The target is bis(5'-adenosyl)-triphosphatase, with this sequence: MRCPFCSPALDQAQVILENVHCLFLQQPEPVLIGSGLIIPRQHRETLFDLTGEEWEATFSLLTQAKALLDQRYAPAGYNIGWNCGQVGGQEVFHAHLHVIPRYQDEPLAGKGIRYWLKQDSNKRSR

The starting binder is a nanobody (VHH): EVQLVESGGGLVQPGGSLRLSCAASGFPISDYFMSWVRQAPGKGLEWIGRIGFRDRTKYNPSLQSLVTISRDNSKNTLYLQMNSLRAEDTATYYCARVDVLTMEPQYWGQGTTVTVSS

Here is the predicted structure of the unmutated complex.
């Protein structure tokens, strides 16, 4: 299976912002309104494989993405994070930073990235 | 043109098994994440699971022991194996191509209906 975030597989219509090393990708979806991904142009499997330049470009593009999302959606907050490795929930092995605007009227407003992970059913059994 | 056509639905006895097929055209199924979703009469959509890179699967935890998703890339066909069927598994079953940015269905088939009745 070829990488969906590498050219030529990448759908250029999904590219909303870019800089020299990174792309901000977005597709409308029904629950996490305004959410998108920041990815390196080069194929890196996780954030731990980014070069220093790619890391800095990621932060720079994140700043631009936040400004855009603030303007378009006026969110009340954000969850920003990486899923690394299959156990961490990574399903596409091209590094991608989730950028998730959050809104005050969500039923889960105030619940952060640890909320579901801390359920009693997720306790390790031995 | 992207097309997905489900088949293999029908009437099955409680406790039985059924394998649904989804024939894809307009794209190579091997290059995409694919999903199965169902809708019981009068109910909302219920995600069953998906298959992605290197045929790794992820399932709805409530259905994980009852279903298996697989695909045959040479036939460009996705499969859903269902076992130990019960009346509550009566639904229209859809396959879908997944948008990996959102992990949500992007293109849907028309569905195939499974009725579980004694």
């Amino acid at each position: 299976m070829r990488c969906p975030f590498c050219s030529p597989a990448l759908d250029q219509a999904q590219v909303i912002l870019e800089n020299v090393h990174c792309l901000f990708l977005q597709q409308p979806e029904p629950v996490l309104i305004g959410s998108g991904l920041i990815i390196p142009r080069q194929h890196r499997e996780t954030l731990f494989d980014l070069t220093g330049e790619e890391w800095e470009a990621t932060f720079s593009l994140l700043t631009q993405a936040k400004a855009l999302l603030d303007q378009r959606y006026a969110p009340a907050g954000y969850n920003i994070g990486w899923n690394c490795g299959q156990v961490g929930g990574q399903e596409v092995f091209h590094a991608h930073l989730h950028v998730i605007p959050r809104y005050q009227d969500e039923p889960l407003a105030g619940k952060g990235i640890r909320y579901w992970l801390k359920q009693d059913s997720n306790k390790r059994s031995r | 043109e992207v097309q997905l056509v489900e088949s293999g639905g029908g009437l099955v006895q409680p406790g039985g098994s059924l394998r649904l097929s989804c024939a894809a055209s307009g794209f190579p199924i091997s290059d995409y994440f694919m999903s199965w979703v169902r809708q019981a009469p009068g109910k909302g959509l219920e995600w069953i699971g998906r298959i992605g890179f290197r045929d790794r699967t992820k399932y709805n935890p409530s259905l994980q022991s009852l279903v298996t998703i697989s695909r045959d890339n040479s036939k460009n066909t996705l499969y859903l194996q269902m076992n130990s069927l019960r009346a509550e598994d009566t639904a229209t079953y859809y396959c879908a191509r997944v948008d990996v940015l959102t992990m949500e269905p992007q293109y849907w088939g028309q569905g195939t209906t499974v009725t579980v009745s004694s």

The site consists mostly of target loops. It includes the stretch from Met1 to Phe5, a patch formed by Gln14, Leu25 to Pro30 and Leu37, and a region around Gln86, Glu91, Val92 and Phe93. Residues are numbered sequentially along each chain, without an antibody numbering scheme. None of these binders has been made or tested, so every structure and outcome is a computed prediction. Each design alters the baseline, meaning the best binder so far, and is compared with it.

In the binder's CDR3 loop, Leu101 lies among target Phe5, Gln14, Leu25, Gln26, Gln27 and Leu37, while Met103 rests against target Glu91. Is L101F/M103L expected to enhance affinity or reduce it?

It is expected to reduce it greatly, and the starting design remains the baseline. The variant cannot be placed reliably on the target, so its contacts are unknown. A rigid phenyl ring may be too bulky for the crowded surroundings of position 101, but this design cannot separate the two changes.

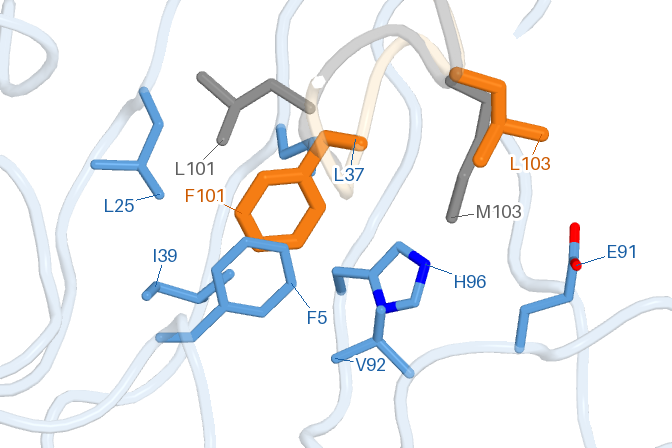
L101F/M103L is laid onto the earlier design's pose, with old side chains gray, new ones orange and target residues, including Phe5, Leu25, Leu37 and Glu91, blue. Throughout, dashed lines are the polar contacts of just the one model drawn; the text follows the consensus of the predictions, so the two can differ.

L101I alters the same leucine, beside target Phe5, Leu25 and Leu37. Is it predicted to hurt or help binding?

It is predicted to help, and L101I enters the baseline. Ile101 gives up target Phe5 but retains Gln14, Leu25, Gln26, Gln27 and Leu37. Isoleucine is the same size as leucine but branches nearer the backbone, so the gain may come from a better-fitting shape.

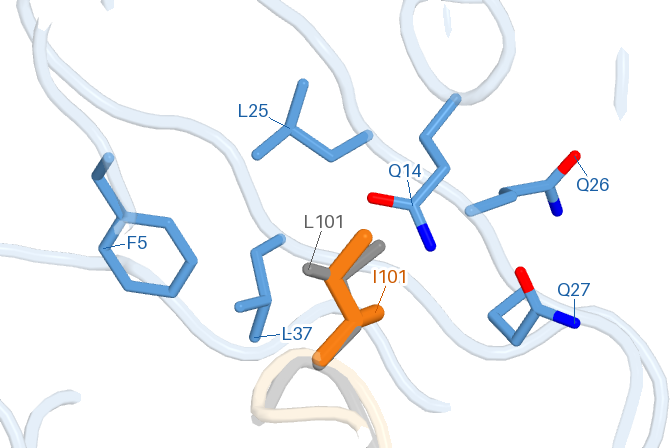
L101I is shown with target Phe5, Gln14, Leu25, Gln26, Gln27 and Leu37.

Binder Asp99, in CDR3, hydrogen-bonds to target Gln14 and touches Gln27. Is the D99N variant likely to gain or lose affinity?

It is likely to lose affinity, so Asp99 stays. Asn99 makes the same contacts, which leaves the loss unexplained. Since the two side chains are nearly identical in shape, the negative charge itself may matter.

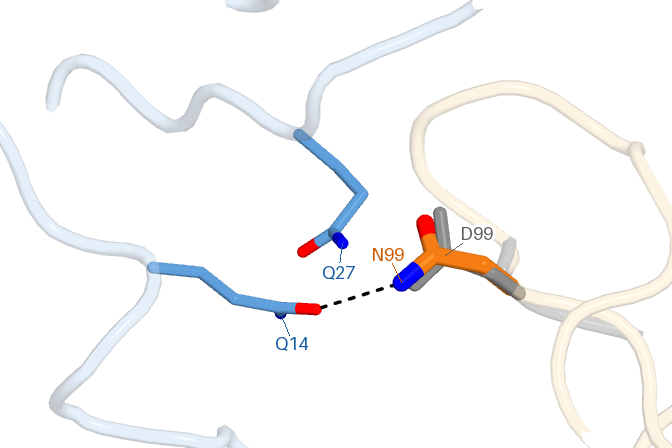
D99N is shown with target Gln14 and Gln27.

In the baseline's CDR2, Arg56 lies against target Gln86 and hydrogen-bonds to it. Would you keep R56I or drop it?

Either choice would do, as predicted binding hardly shifts, and the baseline keeps Arg56. Ile56 still touches target Gln86 without the hydrogen bond, which suggests that the bond contributes little.

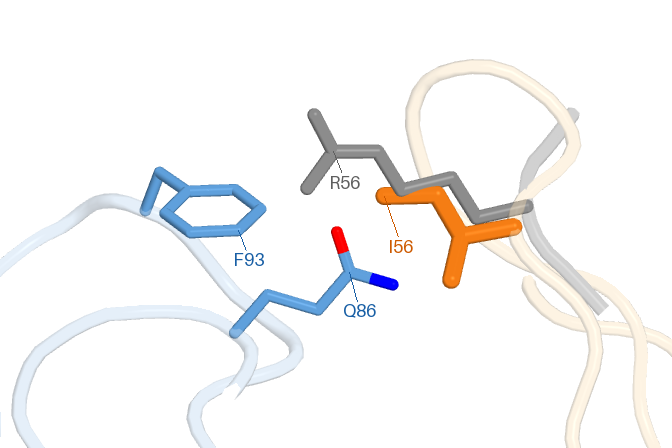
R56I is shown with target Gln86 and Phe93.

Binder Arg54, also in CDR2, has no lasting contact with the target in this baseline. Does R54I show enhanced predicted affinity?

No, predicted affinity is diminished, and Arg54 stays. Ile54 reaches target Met1, and binder Phe53 picks up target Pro4, so the contacts do not account for the loss. Arginine may offer longer-range electrostatic attraction, or suit an exposed position better than a hydrophobic residue does.

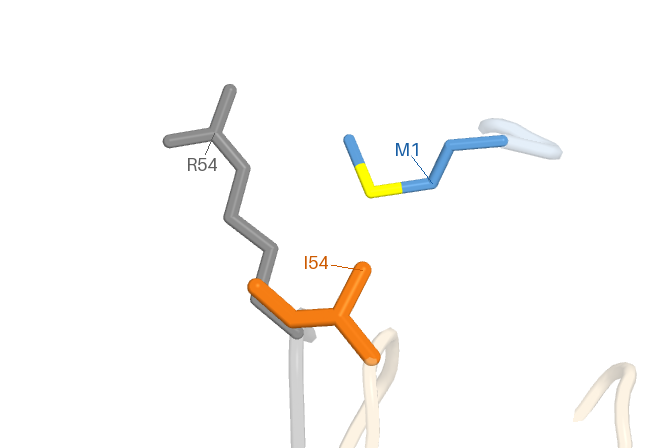
R54I is shown with target Met1.

Binder Ser30, in CDR1, only grazes target Met1, while Thr102 in CDR3 sits against target Gln27 and Glu29. Is S30I/T102Q expected to be affinity-enhancing or affinity-reducing?

It is expected to be neither, and the baseline stands. Ile30 remains at the fringe of target Met1. Gln102 keeps threonine's contacts and adds hydrogen bonds to the backbone of target Gln27 and Ser35 and to the Ser35 side chain. Polar groups must shed water to form such bonds, which may cancel the benefit.

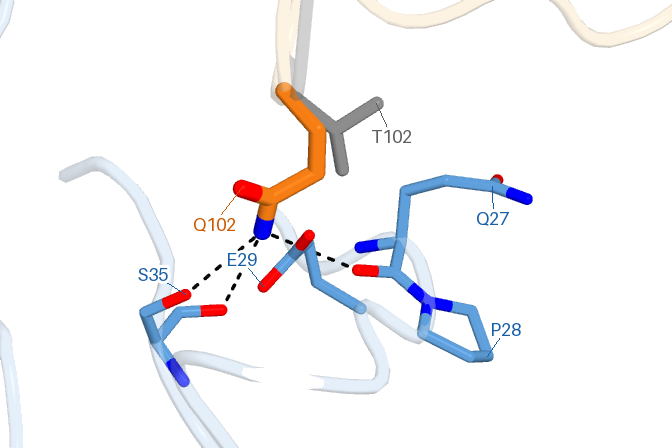
T102Q is shown with target Gln27, Pro28, Glu29 and Ser35.

Binder Lys58, in CDR2, forms a salt bridge with target Glu91, and binder Asp99 engages target Gln14 and Gln27. Is K58R/D99N predicted to hurt or help binding?

It is predicted to hurt, and neither change is carried forward. Arg58 touches target Gly89 and Glu91 without a salt bridge, while Asn99 keeps Gln27 but lacks the bond to Gln14. D99N is unfavorable alone and could explain the result, so the effect of K58R is uncertain.

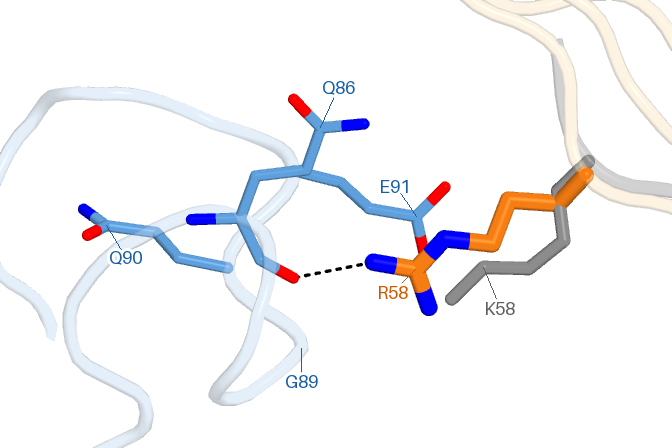
K58R is shown with target Gln86, Gly89, Gln90 and Glu91.

Binder Glu104, in CDR3, holds its negative charge near that of target Glu29. Is the E104G variant likely to gain or lose affinity?

Likely neither: predicted affinity holds, and the baseline is unchanged. Gly104 makes no persistent contact with the target. The repulsion may be weak to begin with, or glycine's flexibility may offset the relief.

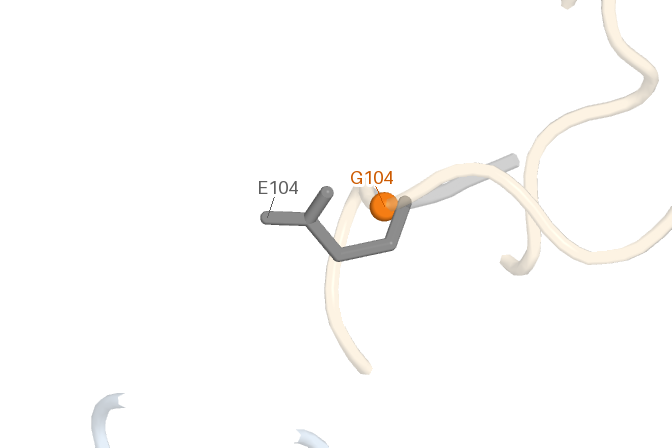
E104G is shown with no target residue near enough to draw.

Binder Arg56 bonds to target Gln86, and Val100 in CDR3 nestles among target Pro4, Phe5 and Val92. Would you keep R56Y/V100Y or drop it?

Drop it, because predicted binding suffers. Tyr56 touches target Gln86 without the hydrogen bond, Tyr100 trades target Val92 for Met1, and binder Met103 comes away from target Glu91. Since position 56 tolerates isoleucine, the likelier cause is a large ring at 100 displacing CDR3, though neither change is tried alone.

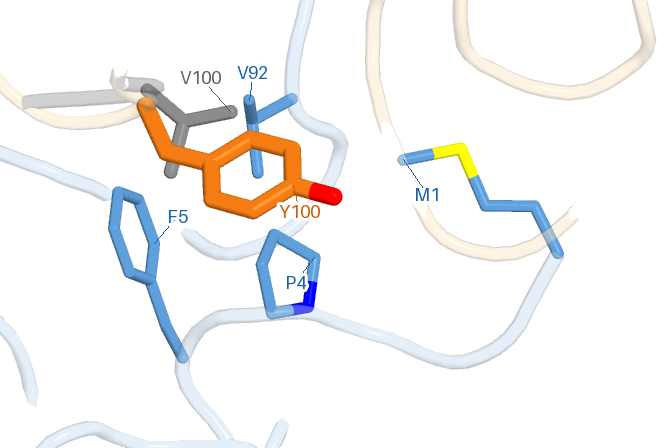
V100Y is shown with target Met1, Pro4, Phe5 and Val92.

Binder Met103 lies along target Glu91. Does M103N show enhanced predicted affinity over the baseline?

No, predicted affinity is sharply diminished, and Met103 stays. Asn103 scarcely reaches target Glu91. Glutamate has a nonpolar stem below its charged tip, and methionine probably covers it in a way that short, polar asparagine cannot.

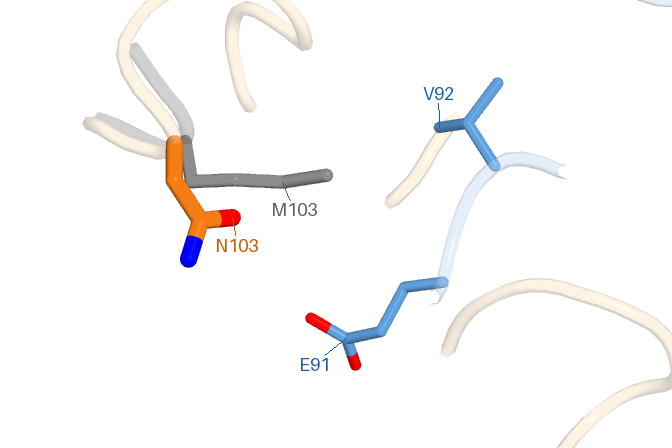
M103N is shown with target Glu91 and Val92.

In this baseline, Phe53 of the binder's CDR2 touches target Met1 and Phe93, and binder Glu104 sits near the similarly charged target Glu29. Is F53Q/E104L expected to enhance affinity or reduce it?

It is expected to enhance it, and both changes join L101I in the baseline. Gln53 stays against target Met1 and hydrogen-bonds to the backbone of Phe93, while Leu104 rests on target Glu29. E104G suggests that removing the charge is not enough. The gain may therefore come from the new bond, leucine's packing or both.

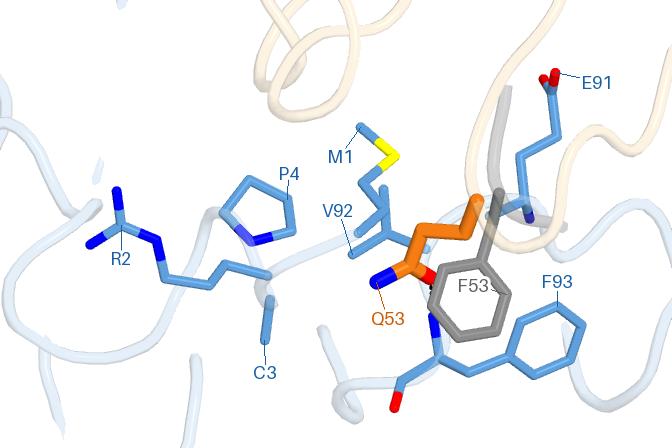
F53Q is shown with target residues including Met1, Pro4, Val92 and Phe93.

Binder Arg56 now leans on target Phe93, and binder Thr102 still meets target Gln27 and Glu29. Is R56F/T102H predicted to hurt or help binding?

It is predicted to do neither, so the baseline stands. Phe56 touches target Gln86 and Phe93. His102 keeps threonine's contacts, adds Ser35 and bonds to the backbone of target Gln27 and Ser35. Binder Gln53 and Arg54 also settle against target Phe93, while Ile101 loses target Gln26. Extra contacts at positions 56 and 102 again seem to bring little.

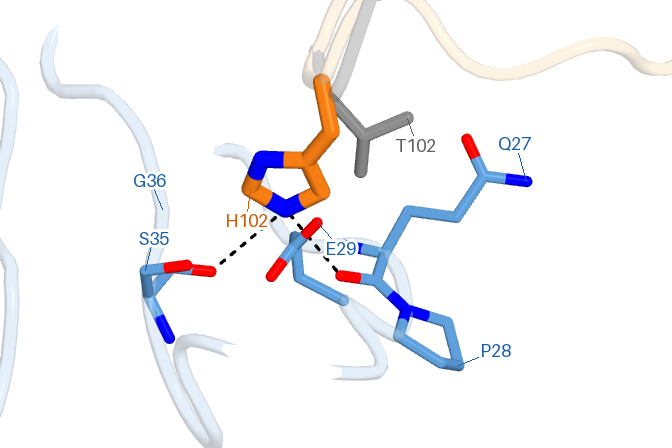
T102H is shown with target Gln27, Pro28, Glu29, Ser35 and Gly36.

Binder Phe33, in CDR1, contacts target Met1, Glu91 and Val92, and Arg50 in CDR2 forms a salt bridge with that same Glu91. Is F33R/R50K likely to gain or lose affinity?

It is likely to lose a great deal and is set aside. Lys50 preserves the salt bridge. Arg33 touches target Val92 and bonds to the Glu91 backbone but leaves Met1, and binder Met103 loses its hold on Glu91. Losing the aromatic ring's packing is a plausible cause, although lysine could also be a poorer partner for the glutamate.

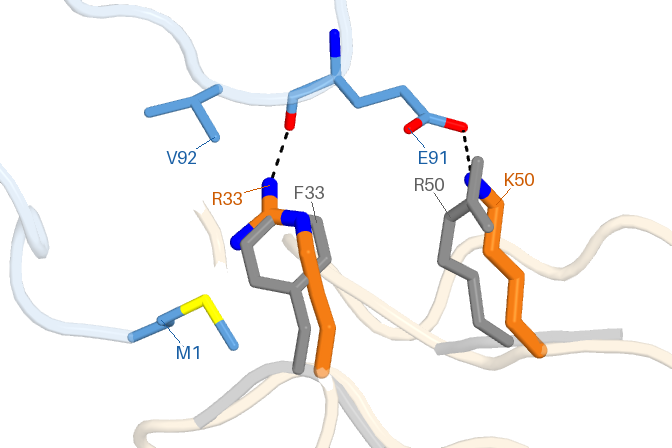
F33R/R50K is shown with target Met1, Glu91 and Val92.

Binder Ile101 is surrounded by target Gln14, Leu25, Gln26, Gln27 and Leu37. Would you keep I101Y or drop it?

Drop it, as predicted binding suffers badly. Tyr101 leaves target Gln26 and Leu37 and extends to Phe5, Leu10 and Asp11, bonding to the Asp11 backbone. Binder Asp99 loses target Gln14 and Gln27, and Val100 loses target Phe5. New contacts elsewhere, with target Phe93 and Pro30, apparently do not compensate. The ring seems too large to fit without dislodging its CDR3 neighbors.

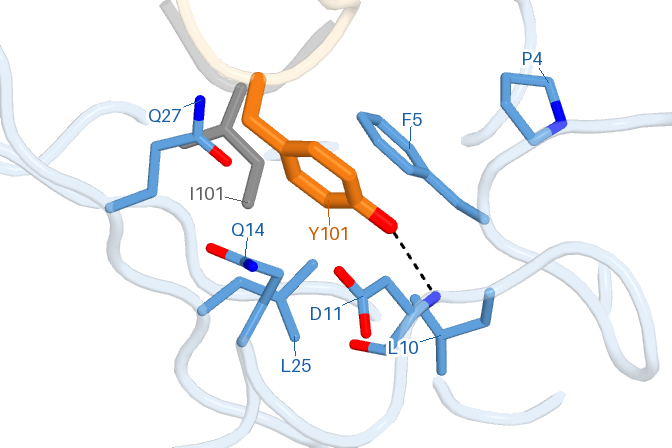
I101Y is shown with target residues including Phe5, Leu10, Asp11, Gln14 and Leu25.

M103L alone replaces the binder methionine that rests on target Glu91. Does it show enhanced predicted affinity?

No, predicted affinity is comparable, and Met103 is retained. Leu103 maintains the contact with target Glu91, consistent with a need for a sizable nonpolar side chain here. This also points to phenylalanine as the trouble in L101F/M103L, although the baseline has changed since then.

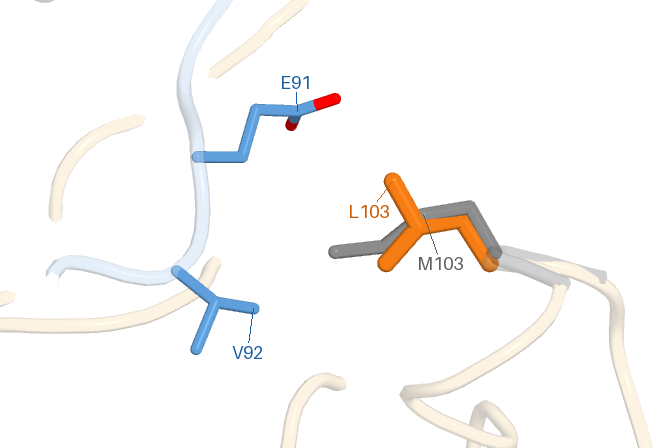
M103L is shown with target Glu91 and Val92.

Binder Phe33 lies against target Met1, Glu91 and Val92, while binder Asp99 bonds to target Gln14 and touches Gln27. Is F33M/D99R expected to be affinity-enhancing or affinity-reducing?

It is expected to be strongly reducing, and the baseline stands. No dependable bound arrangement emerges, so there are no contacts to interpret. The design removes an aromatic ring and turns a short acid into a long base. Earlier designs suggest that either could be costly.

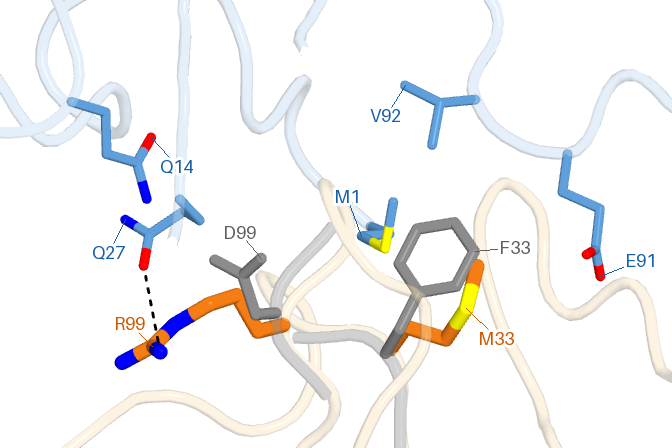
F33M/D99R is shown with target Met1, Gln14, Gln27, Glu91 and Val92.

Binder Val100 fills the space between target Pro4, Phe5 and Val92. Is V100E predicted to hurt or help binding?

It is predicted to hurt, so Val100 stays. Glu100 keeps target Pro4 and Phe5 but loses Val92, as tyrosine does. This nonpolar spot probably prefers a compact hydrophobic residue, and it offers no obvious partner for a charge.

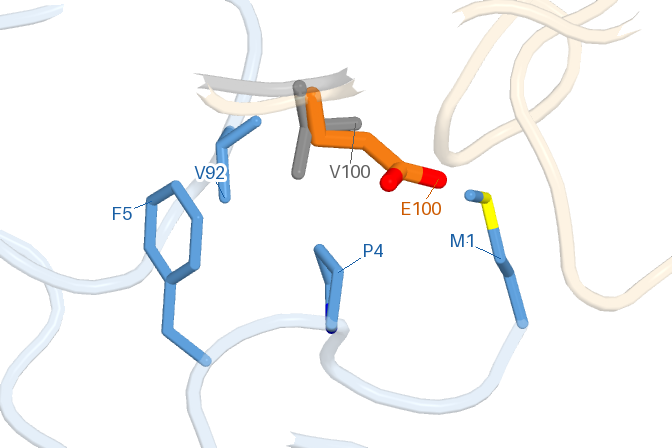
V100E is shown with target Met1, Pro4, Phe5 and Val92.

Binder Tyr32, in CDR1, makes only glancing contact with target Met1. Is the Y32N variant likely to gain or lose affinity?

Likely neither: predicted affinity holds, and Tyr32 remains. Asn32 brushes target Met1 just as lightly, which suggests that this side chain has little part in the interface.

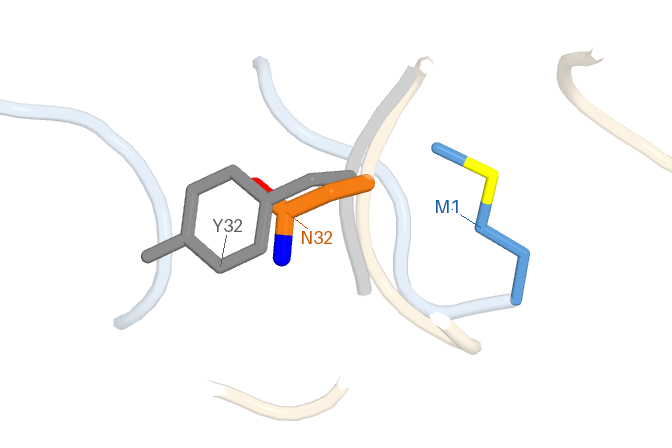
Y32N is shown with target Met1.

The best design overall carries L101I and F53Q/E104L, and it is predicted to bind far better than the starting nanobody. Its sequence is: EVQLVESGGGLVQPGGSLRLSCAASGFPISDYFMSWVRQAPGKGLEWIGRIGQRDRTKYNPSLQSLVTISRDNSKNTLYLQMNSLRAEDTATYYCARVDVITMLPQYWGQGTTVTVSS

Its interface is modelled with confidence and includes salt bridges from binder Asp31 to target Arg2, from Arg54 to target Glu45, and from Arg50 and Lys58 to target Glu91.

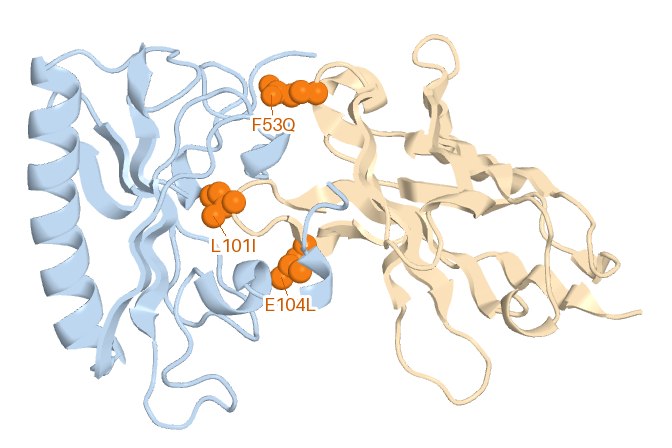
The whole final complex is shown with the target pale blue, the binder pale orange and the side chains changed by F53Q/L101I/E104L as orange spheres.

Against this target, the predictions favor a CDR3 with closely fitting aliphatic side chains. That means isoleucine at 101 against target Leu25 and Leu37, compact valine at 100 among target Pro4, Phe5 and Val92, and methionine or leucine at 103 over target Glu91. Beside them, aspartate is preferred at 99, facing target Gln14.

They also favor the binder pair Gln53 and Leu104, whose separate contributions are unknown, and arginine over isoleucine at 54. Binder Phe33, Arg50 and Lys58 appear worth keeping around target Glu91, though the evidence comes only from paired changes. Binder positions 30, 32, 56 and 102 look more permissive, with no predicted gain from the added hydrogen bonds at 102. The changes to avoid, by these predictions, are aromatic rings at 101 and probably 100, an acid at 100, a short polar residue at 103, and loss of the negative charge at 99.